# Single swaps in a nanobody directed at a DNA ligase D phosphoesterase domain protein

The nanobody covered a mixed surface on its target, a bacterial DNA ligase D 3'-phosphoesterase domain-containing protein. A largely nonpolar patch of β-strands lay beside short helical stretches and loops bearing arginines and acidic residues.

Target sequence: MGLKEYRRKRDFAKTPEPDGAAPAAPPRATKAKAQAAGASAAASEAAFVVQKHQASHLHYDFRLEAQGVLISWAVPKGPSLDPGQKRLAVRTEDHPLDYGDFEGTIPEGQYGGGTVMLWDFGAVRYDADQAAVAAAIDGRKAIAFELRGRKLAGRWRLVPFNTAGEKARNWLLIKSRDDAARDQGDILAEAPDSARTGRSLEQIAAANESWSHPETSYGD

Starting nanobody (VHH, 121 residues): QVQLQESGGGLVQAGGSLRLSCTYSGQTSSIFVLGWFRQAPGKERETVATIGRGSGSAQYADAVKGRFTISRDNAKDTVYLEMNSLKPEDTAVYYCASLSIYSTTTEYDNWGQGTQVTVSS

Structure prediction before any mutation:
């Protein structure tokens, strides 16, 4: 997947989204692939984010850091703390790490147009190293992990459908039964606002100021 | 595990400028977001500006948009707040804070000691 697809779908002259050219680029791919056998048993920690996106329809983007990118799924109904609520998660293109704290409005004419909120974020703990996690996702194998976010906590699973073709991107985002699970209430309704700024989608949209090309200046 | 130290506060006349600096140290690779906050006498602490890892990731409170600029220099482990067109209403103690990827709360988890900014009329 990589960042090729992310960049291909966007015109960075017309969107406030980052292009993924951060100066502190992590060393990638070569170390992880070369170490897969020796490192696959080790637990690891990274970032996760959940972005609430009001486009033509409301959806949530669930992103897991591994191997220097945010591996991403669109979750139309959003995550649930109820183990009985298996939420569709459609694999999308990988995103740059810089995107993980993005909150703002993408112009309507651009890919993914609408208002984006950083709804939750925090640490993810994997049961294996990040290279093994990325390989499992690419191989369409289920992964289990622990989230330590502002809103989401405890054990979770991403489980692929055994489907082919276009539906091969379909996964299920599932809360595992533990002390953070609840079968009553709705975390999306209870905690609807940004974990970064406290703003609602309406406030983020209303605060949409003049946007300038990222290469020209910040804050203009 | 992250230490933050603010500097650059002081007394300035309305319409003037100040630049606040905040150096961070310790487990700095754990820092997800850095922010400037302020607390005026008799008021609750409020967000002024925040900045994430990436370029263009700055966010501002409505009251300071167009006047304040947050920036981050990873080579110097420093976050800045450039404050222009200062108003008496900007008088407050300004705090630098960081939000760690490892935090388990909804609040910023490391705070500096604060620096006083006083804007005279």
């Amino acid at each position: 997947m990589g960042l090729k697809e992310y960049r291909r779908k966007r015109d960075f002259a017309k969107t406030p989204e980052p292009d993924g050219a951060a100066p502190a680029a992590p060393p990638r791919a070569t170390k992880a692939k070369a170490q897969a056998a020796g490192a696959s048993a080790a637990a690891s920690e990274a970032a996760f984010v959940v972005q609430k996106h009001q486009a033509s329809h409301l959806h949530y983007d669930f992103r897991l850091e591994a191997q220097g990118v945010l591996i991403s799924w669109a979750v139309p109904k959003g995550p649930s703390l109820d183990p009985g609520q298996k939420r569709l998660a459609v694999r999308t293109e990988d995103h740059p790490l810089d995107y993980g704290d993005f909150e703002g409005t993408i112009p309507e004419g651009q890919y993914g147009g609408g208002t984006v909120m950083l709804w939750d974020f925090g640490a993810v703990r994997y049961d294996a190293d990040q290279a093994a996690v990325a390989a499992a996702i690419d191989g369409r194998k289920a992964i289990a992990f622990e989230l330590r976010g502002r809103k989401l906590a405890g054990r979770w699973r991403l489980v692929p459908f055994n489907t082919a073709g276009e539906k091969a991107r379909n996964w299920l985002l599932i809360k595992s039964r533990d002390d953070a699970a609840r079968d009553q209430g709705d975390i999306l309704a209870e905690a609807p606002d940004s974990a970064r700024t406290g703003r609602s989608l309406e406030q983020i949209a209303a605060a949409n100021e003049s946007w300038s090309h990222p290469e020209t200046s910040y804050g203009d | 595990q992250v230490q933050l130290q603010e500097s650059g506060g002081g007394l300035v006349q309305a319409g003037g400028s100040l630049r606040l600096s905040c150096t961070y140290s310790g487990q700095t690779s754990s820092i997800f977001v850095l922010g400037w906050f302020r607390q005026a006498p008799g008021k609750e602490r409020e967000t002024v500006a925040t900045i994430g890892r990436g370029s263009g990731s700055a966010q501002y409170a409505d009251a300071v948009k167009g006047r304040f600029t947050i920036s981050r220099d990873n080579a110097k482990d420093t976050v800045y707040l450039e404050m222009n067109s200062l108003k008496p209403e900007d008088t407050a103690v300004y705090y630098c804070a960081s939000l760690s990827i490892y935090s388990t709360t909804t609040e910023y988890d490391n705070w500096g000691q604060g620096t006083q900014v006083t804007v005279s009329s």

All structures and outcomes were computed rather than measured, with each swap judged by how a prediction model rated the interface. Residues are numbered sequentially along each chain, without an antibody numbering scheme.

The starting nanobody used all three complementarity-determining regions (CDRs). Its Phe32 and Leu99 rested on target Phe121, Ile101 on Ala47 and Gly122, and Tyr102 on Ala123. CDR2 formed hydrogen bonds to target Asp101, Arg196 and Arg199, and CDR3 to Arg150, while framework Lys65 made a salt bridge with target Glu209. Each mutant was compared with its parent, the best design up to that point.

## 1. Threonine 105 to glutamine

In CDR3, Thr105 was hydrogen-bonded through its backbone to target Arg150. Swapping it for glutamine left predicted affinity about the same, and the parent was kept. Gln105 made the same bond, which probably explains the tolerance, since a main-chain contact can survive a change of side chain.

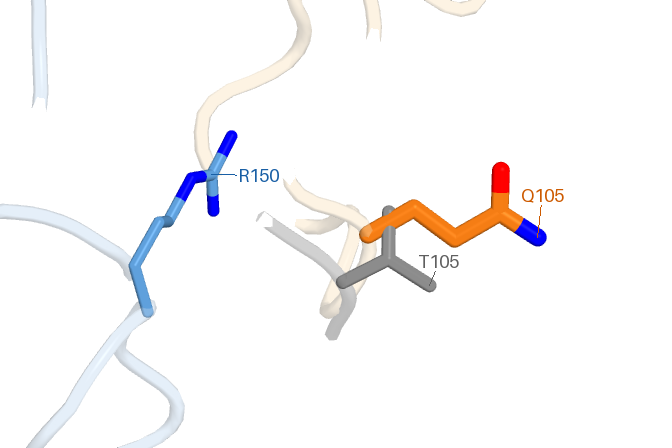
Threonine 105 (gray) to glutamine (orange), with target Arg150 (blue). Only one of the repeated predictions is pictured each time, with dashes for its possible hydrogen bonds; the text goes by what most predictions agree on, which may be fewer bonds.

## 2. Phenylalanine 32 to alanine

The ring of Phe32, in CDR1, lay against target Phe121. The alanine mutant was predicted to bind more weakly and was set aside. The model could not place it reliably on the target. A methyl group presumably covered too little of the nonpolar patch.

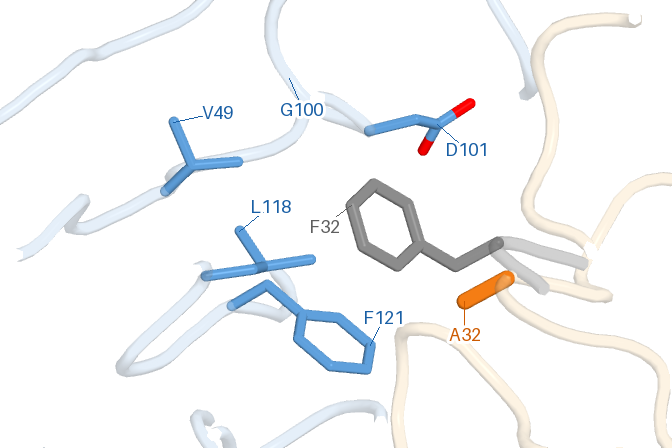
Phenylalanine 32 to alanine, with target Val49, Gly100, Asp101, Leu118 and Phe121.

## 3. Glycine 52 to tyrosine

Gly52 of CDR2 only grazed target Asp101 and Arg196. With tyrosine there, the modelled interface deteriorated, so glycine stayed. No dependable binding geometry emerged. There may have been no room for a ring, or the loop may have needed the backbone freedom of glycine.

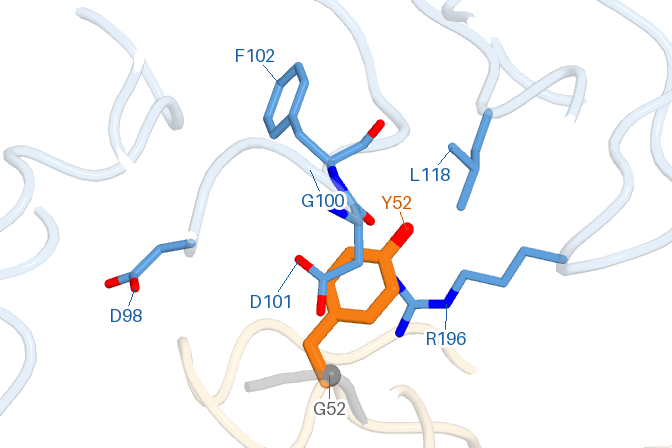
Glycine 52 to tyrosine, overlaid on the parent's pose, with target residues including Asp101, Phe102 and Arg196.

## 4. Glutamate 107 to aspartate

Glu107 of CDR3 had no persistent contact with the target. Shortening it to aspartate made no appreciable difference to predicted binding, and the swap was not adopted. Asp107 also stayed out of contact, consistent with a peripheral position. Nanobody Ser100 gained a backbone hydrogen bond to target Arg150, without evident benefit.

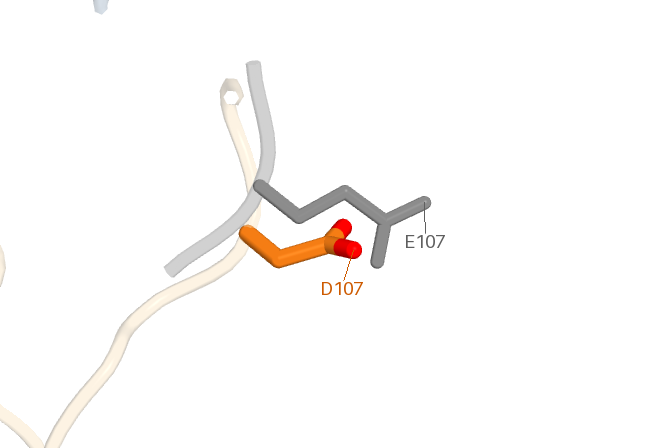
Glutamate 107 to aspartate, with no target residue near enough to be drawn.

## 5. Threonine 106 to serine

Thr106, also in CDR3, lacked a steady partner on the target. The serine mutant was predicted to bind more tightly and became the parent. Ser106 formed a hydrogen bond to the backbone of target Ala195. Serine retains threonine's hydroxyl but lacks its methyl branch, which may have freed the hydroxyl to turn toward that target loop.

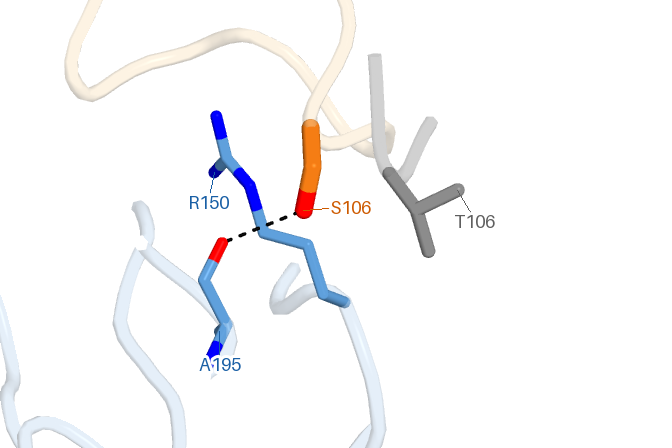
Threonine 106 to serine, with target Arg150 and Ala195.

## 6. Glutamine 59 to arginine

In the new parent, Gln59 of CDR2 made only glancing contact with target Glu103, Arg196, Thr197, Arg199 and Glu209. Predicted affinity fell with arginine, and the parent stood. Arg59 formed a salt bridge with target Glu209 but also approached the positively charged Arg199, and that repulsion may have outweighed the attraction. Elsewhere, nanobody Ile101 gained a main-chain hydrogen bond with target Ala123 and lost its packing against Gly122.

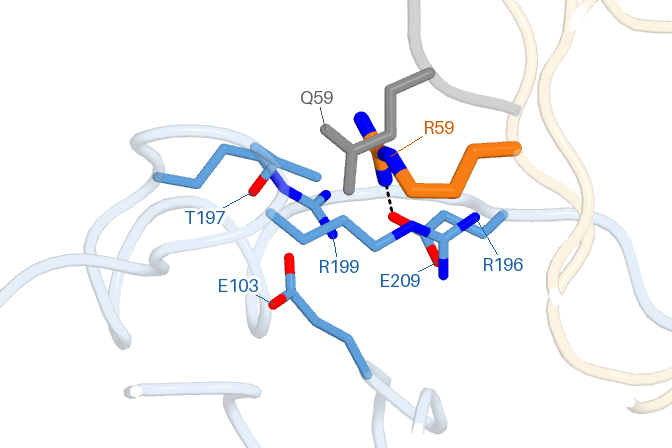
Glutamine 59 to arginine, with target Glu103, Arg196, Thr197, Arg199 and Glu209.

## 7. Serine 103 to aspartate

The backbone of Ser103, in CDR3, was hydrogen-bonded to target Arg150. By the model, the aspartate mutant was far less likely to bind, and it was discarded. Its position on the target was uncertain. Although aspartate can pair with arginine, a carboxylate here may have disturbed the loop shape that presented the backbone to Arg150.

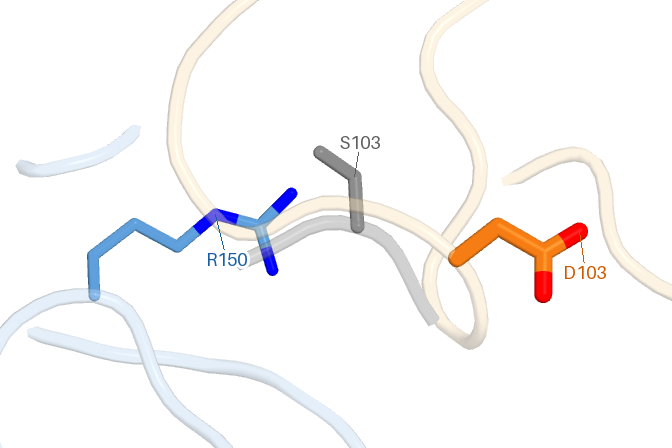
Serine 103 to aspartate, overlaid on the parent's pose, with target Arg150.

## 8. Serine 100 to glutamate

In this parent, Ser100 of CDR3 also engaged target Arg150 through a backbone hydrogen bond. Glutamate caused a steep fall in predicted affinity, so serine was retained. The model found no convincing arrangement of the complex. A long, charged side chain may have been incompatible with the local fold of CDR3.

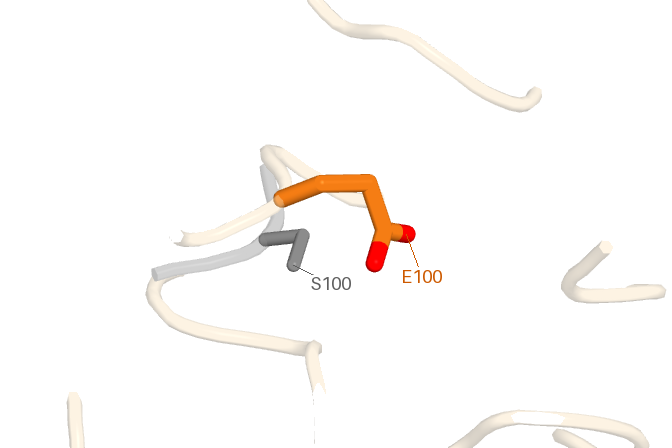
Serine 100 to glutamate, with no target residue close enough to appear.

## 9. Glycine 52 to lysine

Nanobody Gly52, in light contact with target Asp101 and Arg196, was swapped for lysine. This mutant was predicted to bind much more weakly and was dropped. Like the tyrosine mutant, it could not be placed with confidence. Both results suggested a need for glycine's small size or flexibility, and a positive charge near target Arg196 may have added to the cost.

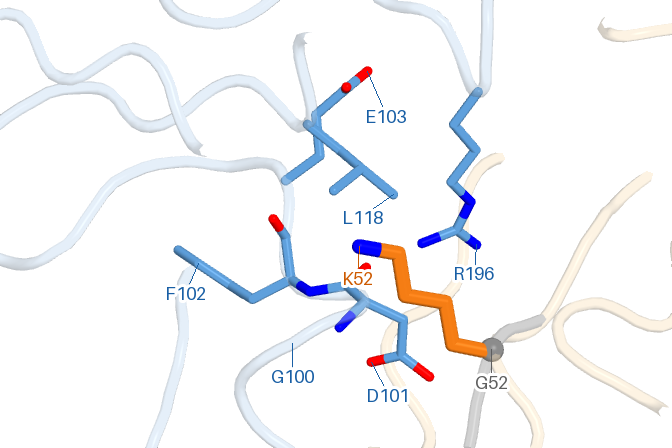
Glycine 52 to lysine, overlaid on the parent's pose, with target residues including Asp101, Glu103 and Arg196.

## 10. Serine 106 to asparagine

Nanobody Ser106 was hydrogen-bonded to the backbone of target Ala195. With asparagine, predicted affinity held roughly level, and serine remained. Asn106 bonded to target Arg150 and the backbones of Ala195 and Arg196. The nanobody also shifted, bringing its Gln59 against target Thr197 and its Ile101 into a main-chain hydrogen bond with target Ala123. The added contacts brought no net gain, perhaps because polar groups must give up water to form such bonds.

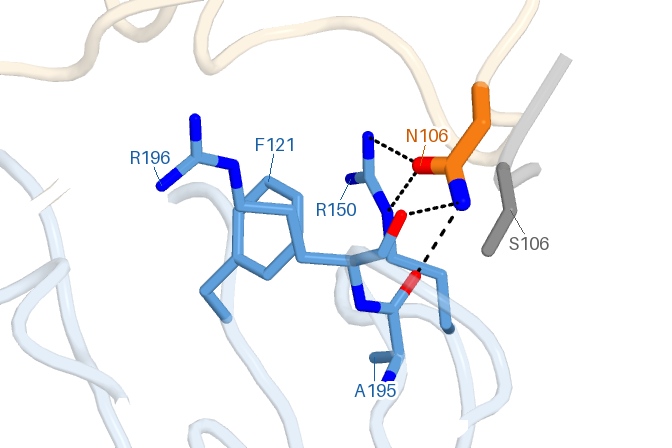
Serine 106 to asparagine, with target Phe121, Arg150, Ala195 and Arg196.

## 11. Threonine 104 to glutamate

Thr104 of CDR3 brushed target Gly149 and Arg150. The swap to glutamate was expected to reduce affinity and was not carried forward. The mutant had no well-defined placement, and the faint contacts of threonine did not explain the loss.

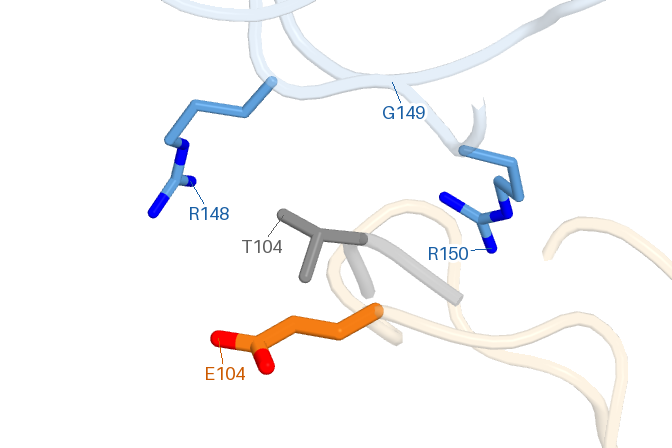
Threonine 104 to glutamate, with target Arg148, Gly149 and Arg150.

## 12. Threonine 104 to aspartate

The same threonine, at the edge of target Gly149 and Arg150, was swapped for the shorter acid, aspartate. The modelled interface deteriorated, leaving the parent in place. Again the complex was poorly defined. Since acids of both lengths fared worse, the likelier cause was the negative charge or the loss of threonine's branched shape.

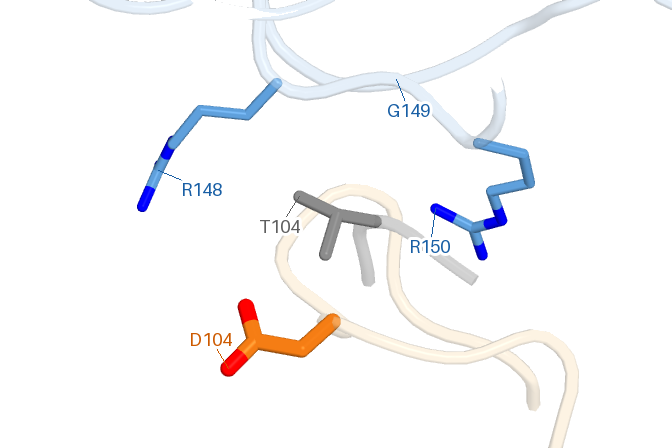
Threonine 104 to aspartate, with target Arg148, Gly149 and Arg150.

## 13. Phenylalanine 32 to methionine

In the parent, Phe32 nestled against target Asp101, Leu118 and Phe121. The methionine mutant was about as likely to bind, by the model, and phenylalanine was kept. Met32 still met target Phe121, while nanobody Ile101 gained packing against target Ala123 and nanobody Tyr102 a hydrogen bond to target Glu45. Together with the alanine result, this suggested that nonpolar bulk mattered more than aromaticity.

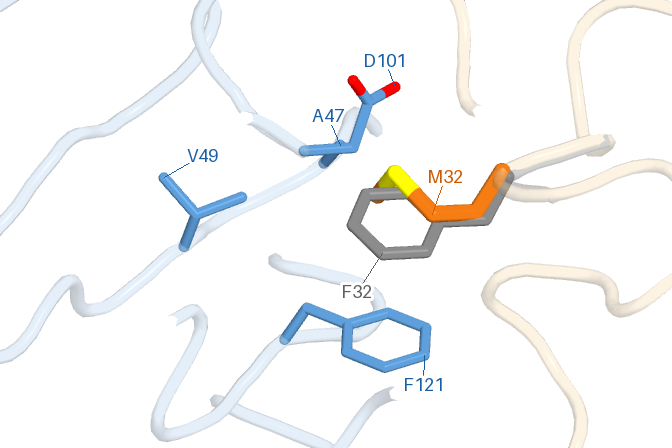
Phenylalanine 32 to methionine, with the parent overlaid on the mutant's pose beside target Ala47, Val49, Asp101 and Phe121.

## 14. Threonine 105 to tyrosine

Nanobody Thr105, whose backbone bonded to target Arg150, was replaced by tyrosine. Predicted affinity fell, and the swap was rejected. Tyr105 kept that bond and nanobody Ile101 gained a main-chain bond with target Ala123, but Ser106 lost its link to target Ala195. As glutamine had been tolerated in the earlier parent, the bulky ring may have been what displaced the neighbouring residue.

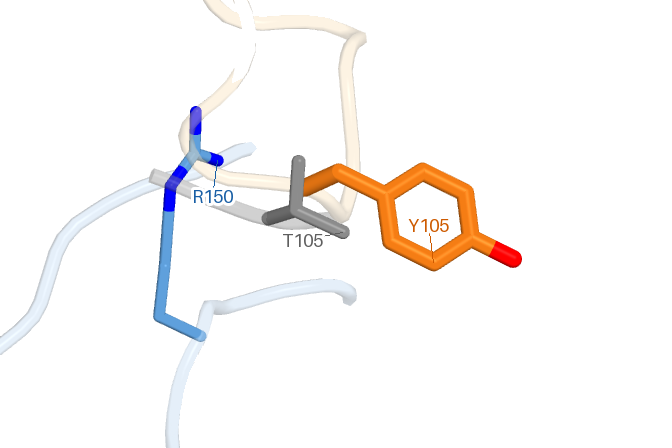
Threonine 105 to tyrosine, with target Arg150.

## 15. Serine 57 to valine

Ser57 of CDR2 made a backbone hydrogen bond to target Arg196. The valine mutant was predicted to bind far more tightly and became the parent. Val57 preserved that bond and settled against target Phe102. The nanobody shifted, and its Ser55 gained a main-chain hydrogen bond with target Asp98, along with backbone and side-chain bonds to target Asp101. Valine's compact, nonpolar side chain probably suited the aromatic ring better than a hydroxyl did, seating CDR2 where those bonds could form.

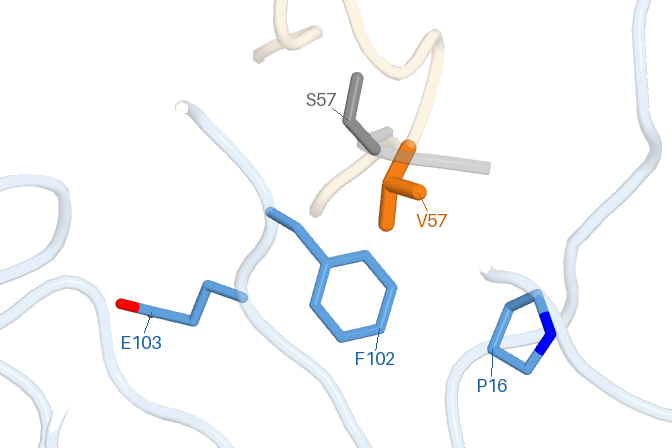
Serine 57 to valine, with the parent overlaid on the mutant's pose beside target Pro16, Phe102 and Glu103.

## The resulting design

The best design overall carried threonine 106 to serine and serine 57 to valine. It was predicted to bind far more tightly than the starting nanobody, and its interface was modelled with confidence.

Final sequence: QVQLQESGGGLVQAGGSLRLSCTYSGQTSSIFVLGWFRQAPGKERETVATIGRGSGVAQYADAVKGRFTISRDNAKDTVYLEMNSLKPEDTAVYYCASLSIYSTTSEYDNWGQGTQVTVSS

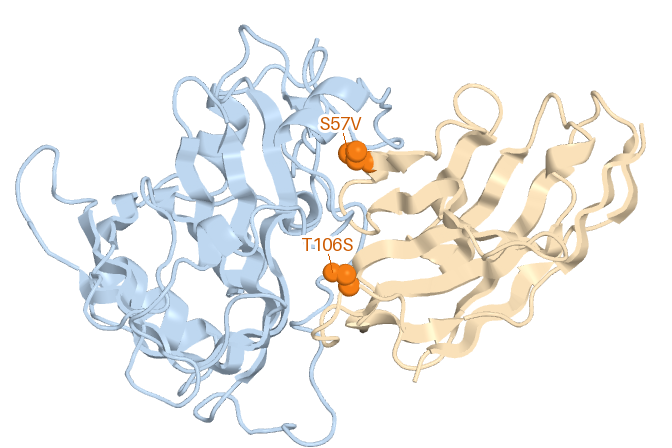
The whole final complex, with the target in pale blue, the nanobody in pale orange and the Val57 and Ser106 side chains as orange spheres.

## What the predictions favored at this site

The predictions favored nonpolar cover for the target's strands, supplied by nanobody Phe32 and Leu99 on Phe121, Ile101 on Ala47 and Gly122, and Tyr102 on Ala123. Of these, only position 32 was varied, and it appeared to need a large hydrophobic side chain, either phenylalanine or methionine.

In CDR2, they favored glycine at 52 and valine at 57, the latter against target Phe102, with nanobody residues 53 to 55 hydrogen-bonding to target Asp101. In CDR3, the backbones of residues 100, 103 and 105 held target Arg150, and a small polar residue at 106, serine or asparagine, reached the backbone of target Ala195.

Nearby target charges were a poor guide, since no swap that introduced a charge raised predicted affinity. By the model, a binder of this kind should keep its backbone hydrogen bonds and nonpolar packing, and avoid acids at 100, 103 and 104, arginine at 59, large side chains at 52, tyrosine at 105 and alanine at 32.